Our target was a ferredoxin from Betaproteobacteria, with this sequence: MNMSAFAPAGAELAREIGLSQDIAECIEHCRSCELVCLGMATGHCLRKGGRHVEEDHLRTMIVCARTCALAAEVLTTGSSLHRQICAVCADVCDACISSCRDLDEMELCIEACRRCKDSCENMTDM

We started from this 63-residue minibinder: QDIEKEIEKILKASFAALYIKLKEKFENDGNDSEDAKKGFKILTKLVKDSSEFFKIFKKILNQ

The two are predicted to dock like this:
Amino acid sequence: MNMSAFAPAGAELAREIGLSQDIAECIEHCRSCELVCLGMATGHCLRKGGRHVEEDHLRTMIVCARTCALAAEVLTTGSSLHRQICAVCADVCDACISSCRDLDEMELCIEACRRCKDSCENMTDM
Amino acid sequence: QDIEKEIEKILKASFAALYIKLKEKFENDGNDSEDAKKGFKILTKLVKDSSEFFKIFKKILNQ
Repeated sequence: MNMSAFAPAGAELAREIGLSQDIAECIEHCRSCELVCLGMATGHCLRKGGRHVEEDHLRTMIVCARTCALAAEVLTTGSSLHRQICAVCADVCDACISSCRDLDEMELCIEACRRCKDSCENMTDM
Repeated sequence: QDIEKEIEKILKASFAALYIKLKEKFENDGNDSEDAKKGFKILTKLVKDSSEFFKIFKKILNQ
């Protein structure tokens, strides 16, 4: 039995209390983006050096990770702040994509930020 | 106003935990190149001052 199929238990609970599957997916994208940005800033980027350790780049990565964590928290609680936080989160994910675009081996971060940006933009339309 | 205060509160609450994890990861990775040391100092600076994170956040929002 594939126990990972029970990861949607939170989605079913979210539906029961009025939170949509889109919100649950956005939470997951935000948590993944947080993990990737923070993990890469503190590991991969330090190993690569050069432009990967420029202050503006590292700042963008950390701000993105922290903003994604905040967005996930707000979405999880069902707070009315979620539209405002998701709008900010989409913008910082876009900035992070731009900061990573010309750096070697940042594709995982770019993709995680892309998914999070798209989900957060969808949240601001709701 | 209220959203900015809420964001700052959350950021401050997590900075100490982030610093501890950053230090542990850097020591465990064993990377002592000059670029890694430079990056570690930058990351440490960024996580020591929640006001700096809040300034960065507002700059992104208002640019």

All the structures and binding effects described here were computed, and none was measured.

The first variant combined Leu11Met, Ala36Pro, Leu43Val and Leu46Thr, and was predicted to bind far more loosely than the starting design, which remained our template. It could not be placed reliably on the target. In the template's second helix, Leu43 had rested against the target's Ala41, Thr42, Leu46, Leu58 and Ile62, and the binder's own Leu46 against target Leu58 and Arg59. Shorter side chains may have left gaps there, and proline may have disrupted the helix, but these effects could not be separated.

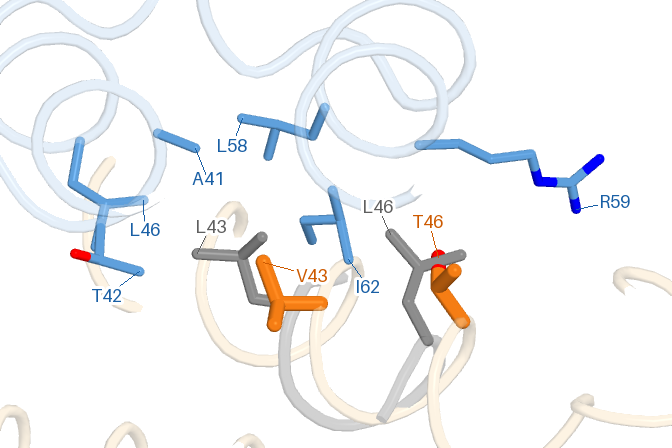
Leu43Val and Leu46Thr near target Thr42, Leu58 and Ile62, with old side chains in gray, new ones in orange and target residues in blue. Only one of the repeated predictions is pictured each time, with dashes for its possible hydrogen bonds; the description keeps to bonds found in a majority of the models.

As a result of Leu22Ile, Asn31Leu, Lys38Arg and Ile56Thr, predicted affinity increased, and this variant became the template. In the binder's loop, Leu31 traded a hydrogen bond to the backbone of target Leu46 for packing against that residue and Arg47. Binder Arg38 hydrogen-bonded to the backbone of target Val53, Thr56 settled against target Val63, and Ile22 kept the contact with target Thr42. Several small improvements in fit may have added up.

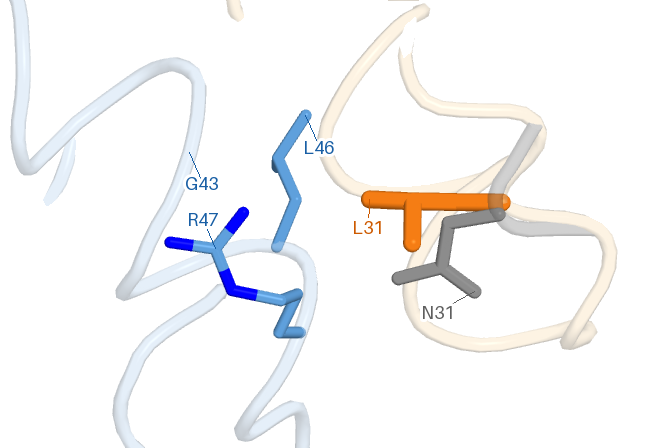
Asn31Leu beside target Gly43, Leu46 and Arg47.

Where Ile10Arg, Lys25Arg, Asp29Glu and Val47Ile were made, modelled affinity was preserved, and the template stayed. On the binder's first helix, Arg25 hydrogen-bonded to target Thr42 and the Gly39 backbone, while Glu29 formed a salt bridge with target Arg47. But Arg25 also brought positive charge close to that arginine, and binder Arg38 lost its hydrogen bond, so gains and losses may have cancelled.

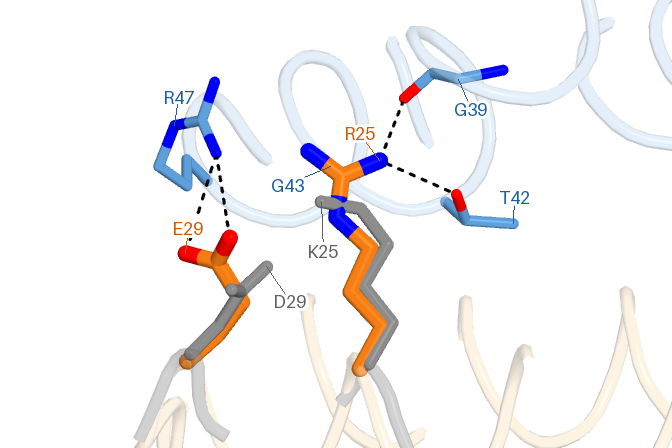
Lys25Arg and Asp29Glu near target Gly39, Thr42 and Arg47.

The variant with Leu46Glu and Phe57Thr was predicted to be on par with the template and was not carried forward. Binder Glu46 lay against the target's Arg59, Ile62 and Val63. On the third helix, Phe57 had packed against target Thr67, Ile85 and Val88, whereas threonine only grazed Leu70. The large ring therefore seemed dispensable, at least in this combination.

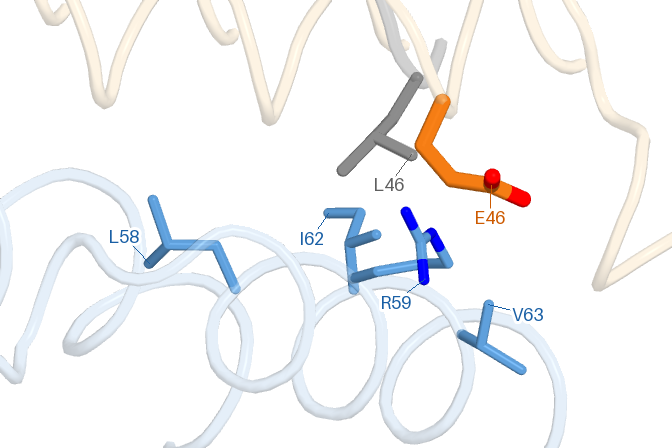
Leu46Glu among target Leu58, Arg59, Ile62 and Val63.

With Phe26Pro, Leu31Phe, Asp35Glu and Leu61Met, computed affinity decreased sharply, and no dependable binding position emerged. In the template, Phe26 and Leu31 had both leaned on target Leu46, and Asp35 had hydrogen-bonded to the backbone of target Gly50. Proline, which cannot donate a backbone hydrogen bond, was a natural suspect in the first helix, though lengthening the acid at 35 could also have spoiled a close fit.

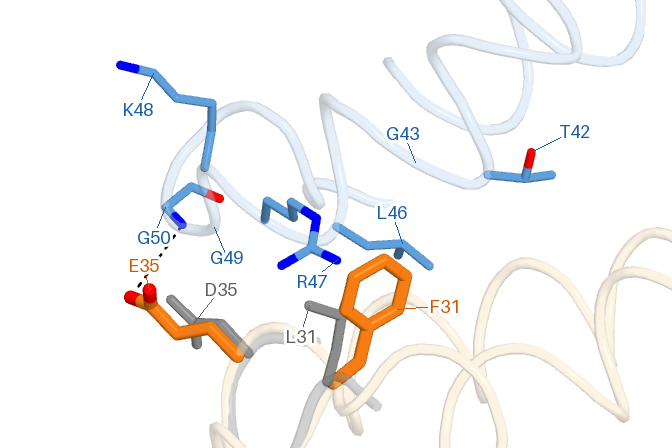
Asp35Glu and Leu31Phe near target Leu46, Arg47, Gly49 and Gly50.

Where Leu31Asn and Phe40Tyr were introduced, predicted affinity stayed about level, and we kept the template. The restored asparagine in the binder's loop only brushed target Leu46 and Arg47, and either ring at binder position 40 hardly reached that leucine. This suggested that Leu31's packing had not been the main source of the earlier gain.

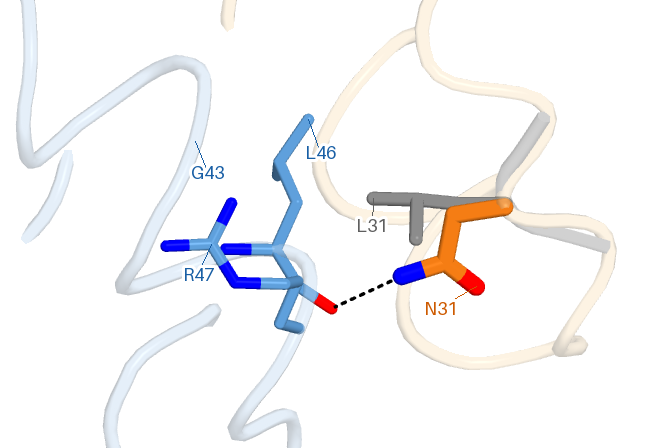
Leu31Asn beside target Gly43, Leu46 and Arg47.

The variant carrying Ile7Leu and Ala36Arg was expected to bind far more loosely than the template, and yielded no trustworthy complex. Binder Ile7, on the first helix, had contacted target Leu70 and Ile85, while Ala36 sat against target Leu46. Arginine probably needed more room than that spot offered. Both replacements of Ala36 accompanied large losses, although neither was made alone.

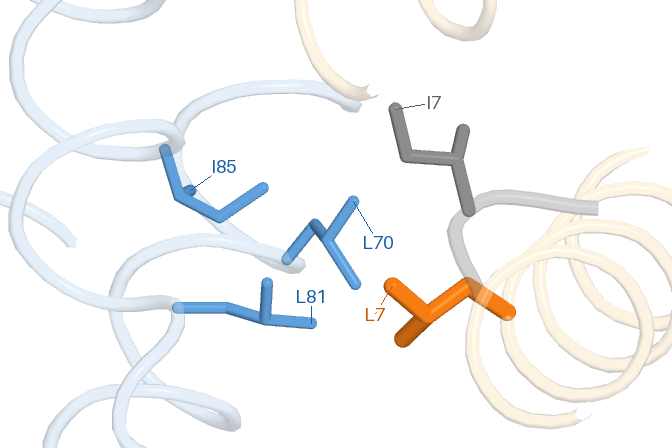
Ile7Leu near target Leu70, Leu81 and Ile85.

As a result of Ile10Val, Phe26Tyr, Phe40Tyr and Phe57Glu, modelled affinity decreased. The binder's two tyrosines behaved much like the rings they replaced, but Val10 lost hold of target Leu70, and Glu57 gave up the packing against target Thr67, Ile85 and Val88. Since threonine had been tolerated at 57, a charge near this largely nonpolar patch seemed a likelier problem than the missing ring.

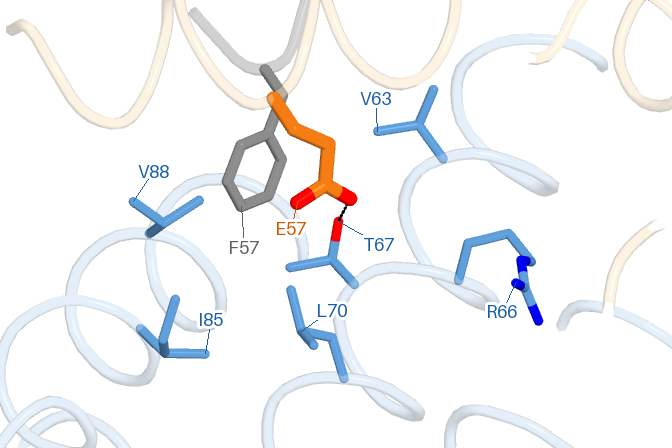
Phe57Glu near target Thr67, Leu70, Ile85 and Val88.

Where Ile10Val, Leu46Phe, Val47Glu and Phe53Glu were made, predicted affinity fell steeply. Phe53, on the binder's third helix, had packed against target Val63 and Arg66, and glutamate made only glancing contacts in its place. Binder Phe46 kept target Arg59 but lost Leu58, and Glu47 found no steady partner. This time Val10 still reached target Leu70, so exchanging nonpolar side chains for acids looked the more plausible cause.

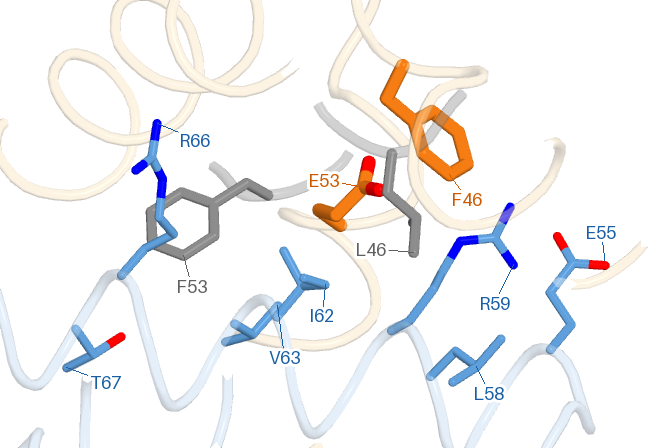
Phe53Glu and Leu46Phe near target Leu58, Arg59, Val63 and Arg66.

The variant with Lys25Arg and Phe57Leu was predicted to bind more tightly, and it became the template. Binder Lys25 had simply rested on target Thr42, while arginine, with its forked head of donors, added hydrogen bonds to that threonine and the Gly39 backbone. Leu57 stayed nonpolar and shifted onto target Val63. Elsewhere on the third helix, Glu52 gained a backbone hydrogen bond with target Arg59, Lys59 a salt bridge with target Asp56, and Leu61 a contact with target Asp91. Either substitution, or both, could have been responsible.

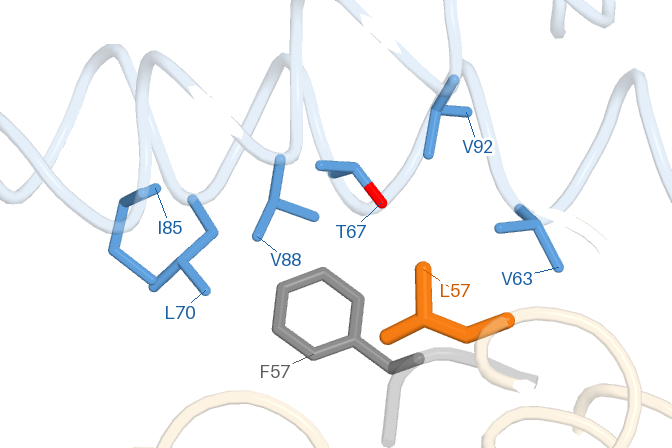
Phe57Leu among target Val63, Thr67, Ile85 and Val88.

Following Leu11His and Glu52Asp, computed affinity decreased. The shorter acid at binder position 52 kept the salt bridge with target Arg59 but lost the backbone hydrogen bond. On the first helix, His11 lacked even leucine's faint contacts with target Arg66 and Leu70. Keeping the charge pair was not enough, perhaps because reach mattered, or because histidine suited its surroundings poorly.

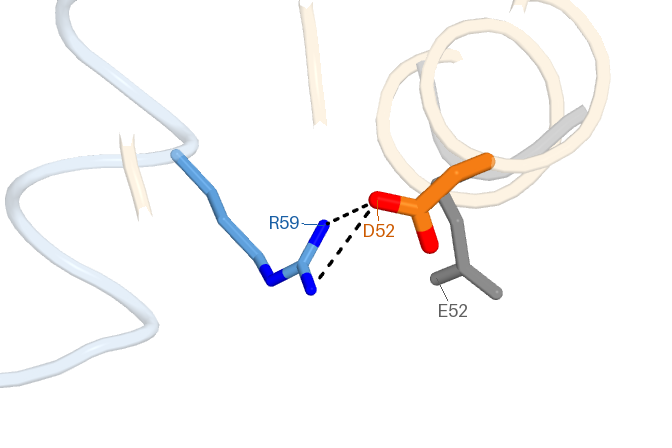
Glu52Asp beside target Arg59.

Where Ile10Arg and Leu18Val were made, predicted affinity climbed, giving us a new template. Binder Arg10 still packed against target Leu70, as arginine's long carbon stem allows, and Val18 kept target Arg66 while releasing Leu38. Binder Ile22 picked up that leucine, and Glu6 met target Leu81. The first helix may have seated better, though the contacts of the substituted residues did not themselves explain the gain.

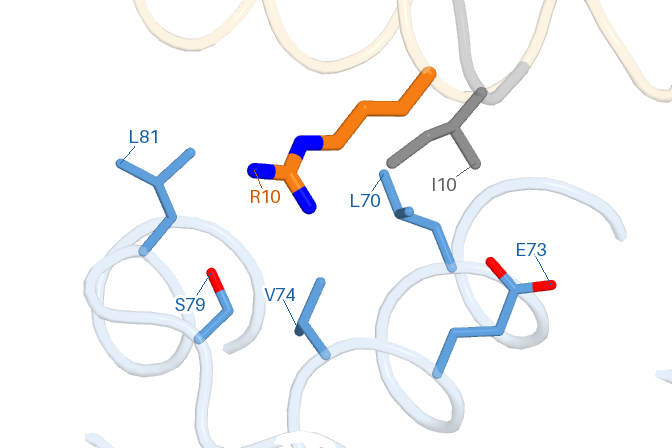
Ile10Arg near target Leu70, Glu73 and Val74.

The variant with Arg25Gln and Ile60Thr was modelled as far looser than the template. Binder Gln25 still touched target Thr42 but lost the hydrogen bonds to it and to Gly39. On the third helix, Thr60 met target Val88 where isoleucine had met Val92 and Ala95. The whole binder shifted, and its Ile3 left target Gln84, Ile85 and Val88. New contacts, including a salt bridge from binder Arg10 to target Glu73, apparently could not make up for the loosened anchors.

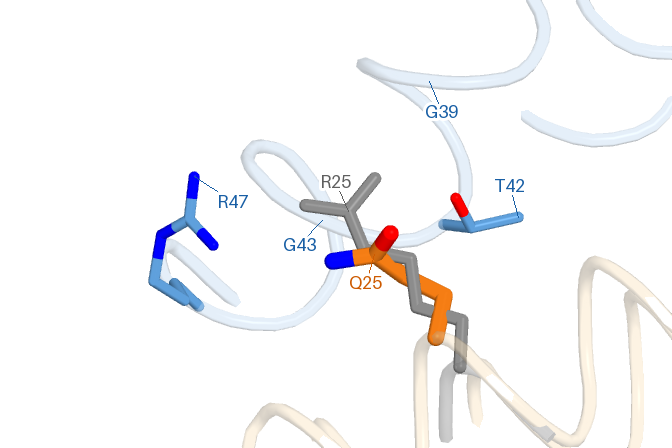
Arg25Gln near target Gly39, Thr42 and Arg47.

As a result of Ile3Met, Leu11Tyr, Asp35Glu and Arg38Tyr, expected affinity dropped a long way, and the binder's placement became uncertain. In this template, Leu11 lay against target Arg66 and Leu70, where tyrosine may have been too bulky. Asp35Glu again accompanied a large loss, hinting that the target's loop at Gly49 and Gly50 suited the shorter acid, though no single substitution could be blamed.

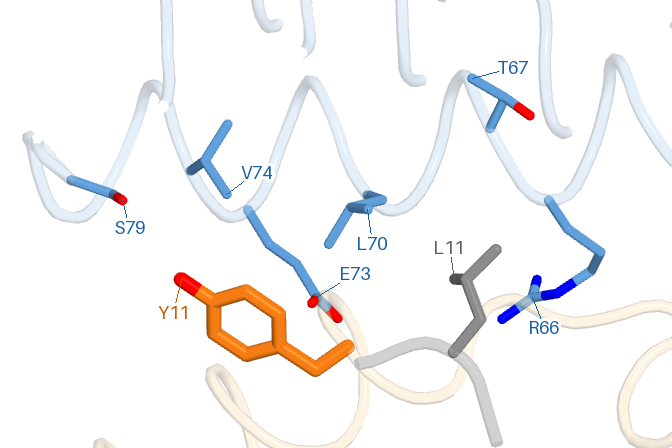
Leu11Tyr, with the variant laid onto the earlier design's pose, near target Arg66, Thr67 and Leu70.

Where Glu6Tyr, Arg10Gln, Asp35Thr and Leu43Arg were introduced, predicted affinity plunged, again without a credible bound structure. Binder Leu43 had occupied the mostly nonpolar patch around target Ala41, Leu58 and Ile62, and burying a long, charged side chain there would probably be costly. The binder's contacts from Glu6, Arg10 and Asp35 were at risk too.

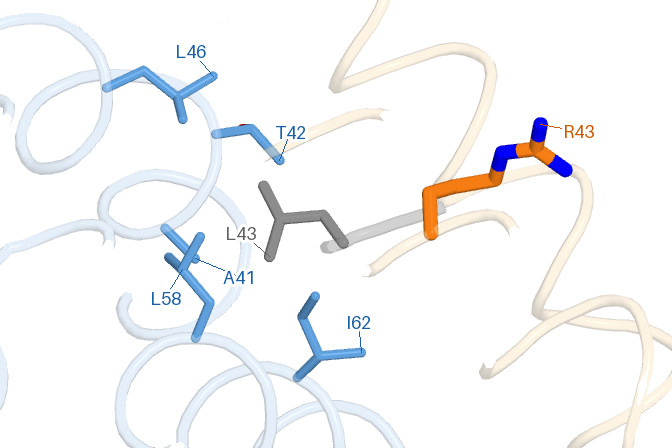
Leu43Arg among target Ala41, Thr42, Leu46, Leu58 and Ile62.

The variant with Phe15Ala and Asp29Glu was computed to be tighter than the template, and replaced it. On the first helix, Phe15 had lacked a steady partner, and alanine just skimmed target Arg66. Binder Asp29 had by now formed a salt bridge with target Arg47, which glutamate retained. The clearer changes lay farther off: binder Arg10 gained a salt bridge with target Glu73 and packing against Val74, while Ile3, Ile7 and Leu43 of the binder shed or exchanged contacts. The benefit may thus have been indirect.

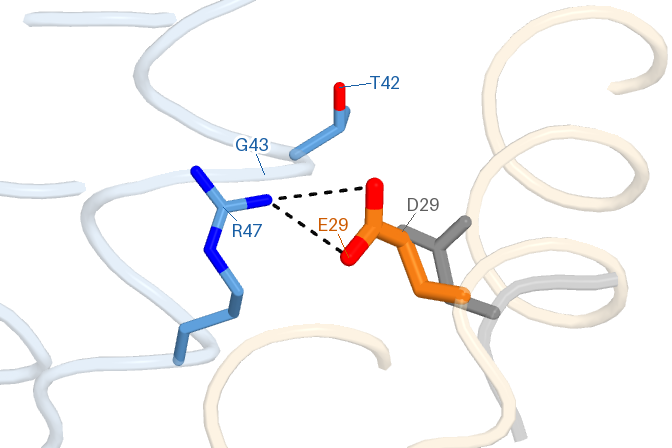
Asp29Glu near target Thr42, Gly43 and Arg47.

With Arg10Ile and Ile22Tyr, predicted affinity decreased. Binder Ile10 held on to target Leu70 but lost Val74 and the salt bridge with Glu73. Farther along the same helix, Tyr22 kept target Leu38 and swapped Thr42 for Ile62. Losing the charge pair was a reasonable explanation, although the bulkier ring could have contributed.

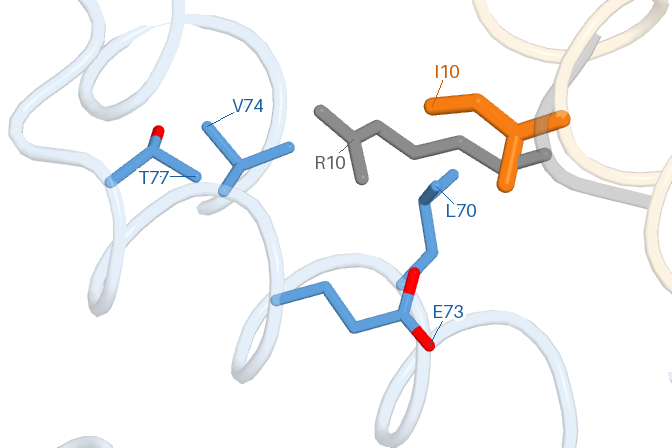
Arg10Ile near target Leu70, Glu73 and Val74.

The best design overall was therefore the template that acquired Phe15Ala and Asp29Glu. It also carried Ile10Arg, Leu18Val, Leu22Ile, Lys25Arg, Asn31Leu, Lys38Arg, Ile56Thr and Phe57Leu, and was predicted to bind far better than the starting design, through a confidently modelled interface.

Here was its sequence: QDIEKEIEKRLKASAAAVYIKIKERFENEGLDSEDAKRGFKILTKLVKDSSEFFKTLKKILNQ

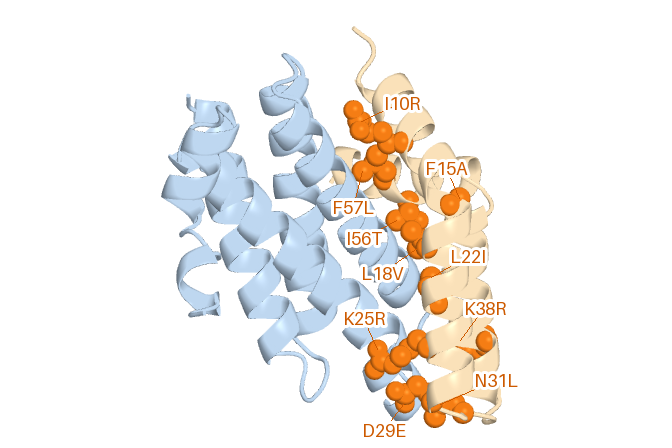
The final complex, with the target in pale blue, the binder in pale orange and side chains that differ from the start as orange spheres.

So what did this target want? Every variant mixed substitutions, so these lessons remained inferences. The predictions favored a nonpolar center, with binder Leu43 against target Ala41, Leu58 and Ile62, Phe53 against target Val63 and Arg66, and Phe26 and a small Ala36 against target Leu46. On the third helix, they favored aliphatic side chains, with Leu57 on target Val63 and Ile60 on target Val92 and Ala95.

Around that center, they favored polar side chains of suitable reach: binder Arg10 for target Glu73, Arg25 for target Gly39 and Thr42, an acid at 29 for target Arg47, Asp35 for the backbone of target Gly50, and Glu52 for target Arg59. Binder positions 31 and 40 looked more forgiving. The predictions went against variants that put proline in a helix, crowded position 36, removed Arg25's hydrogen bonds, or brought charge into binder positions 43, 53 or 57.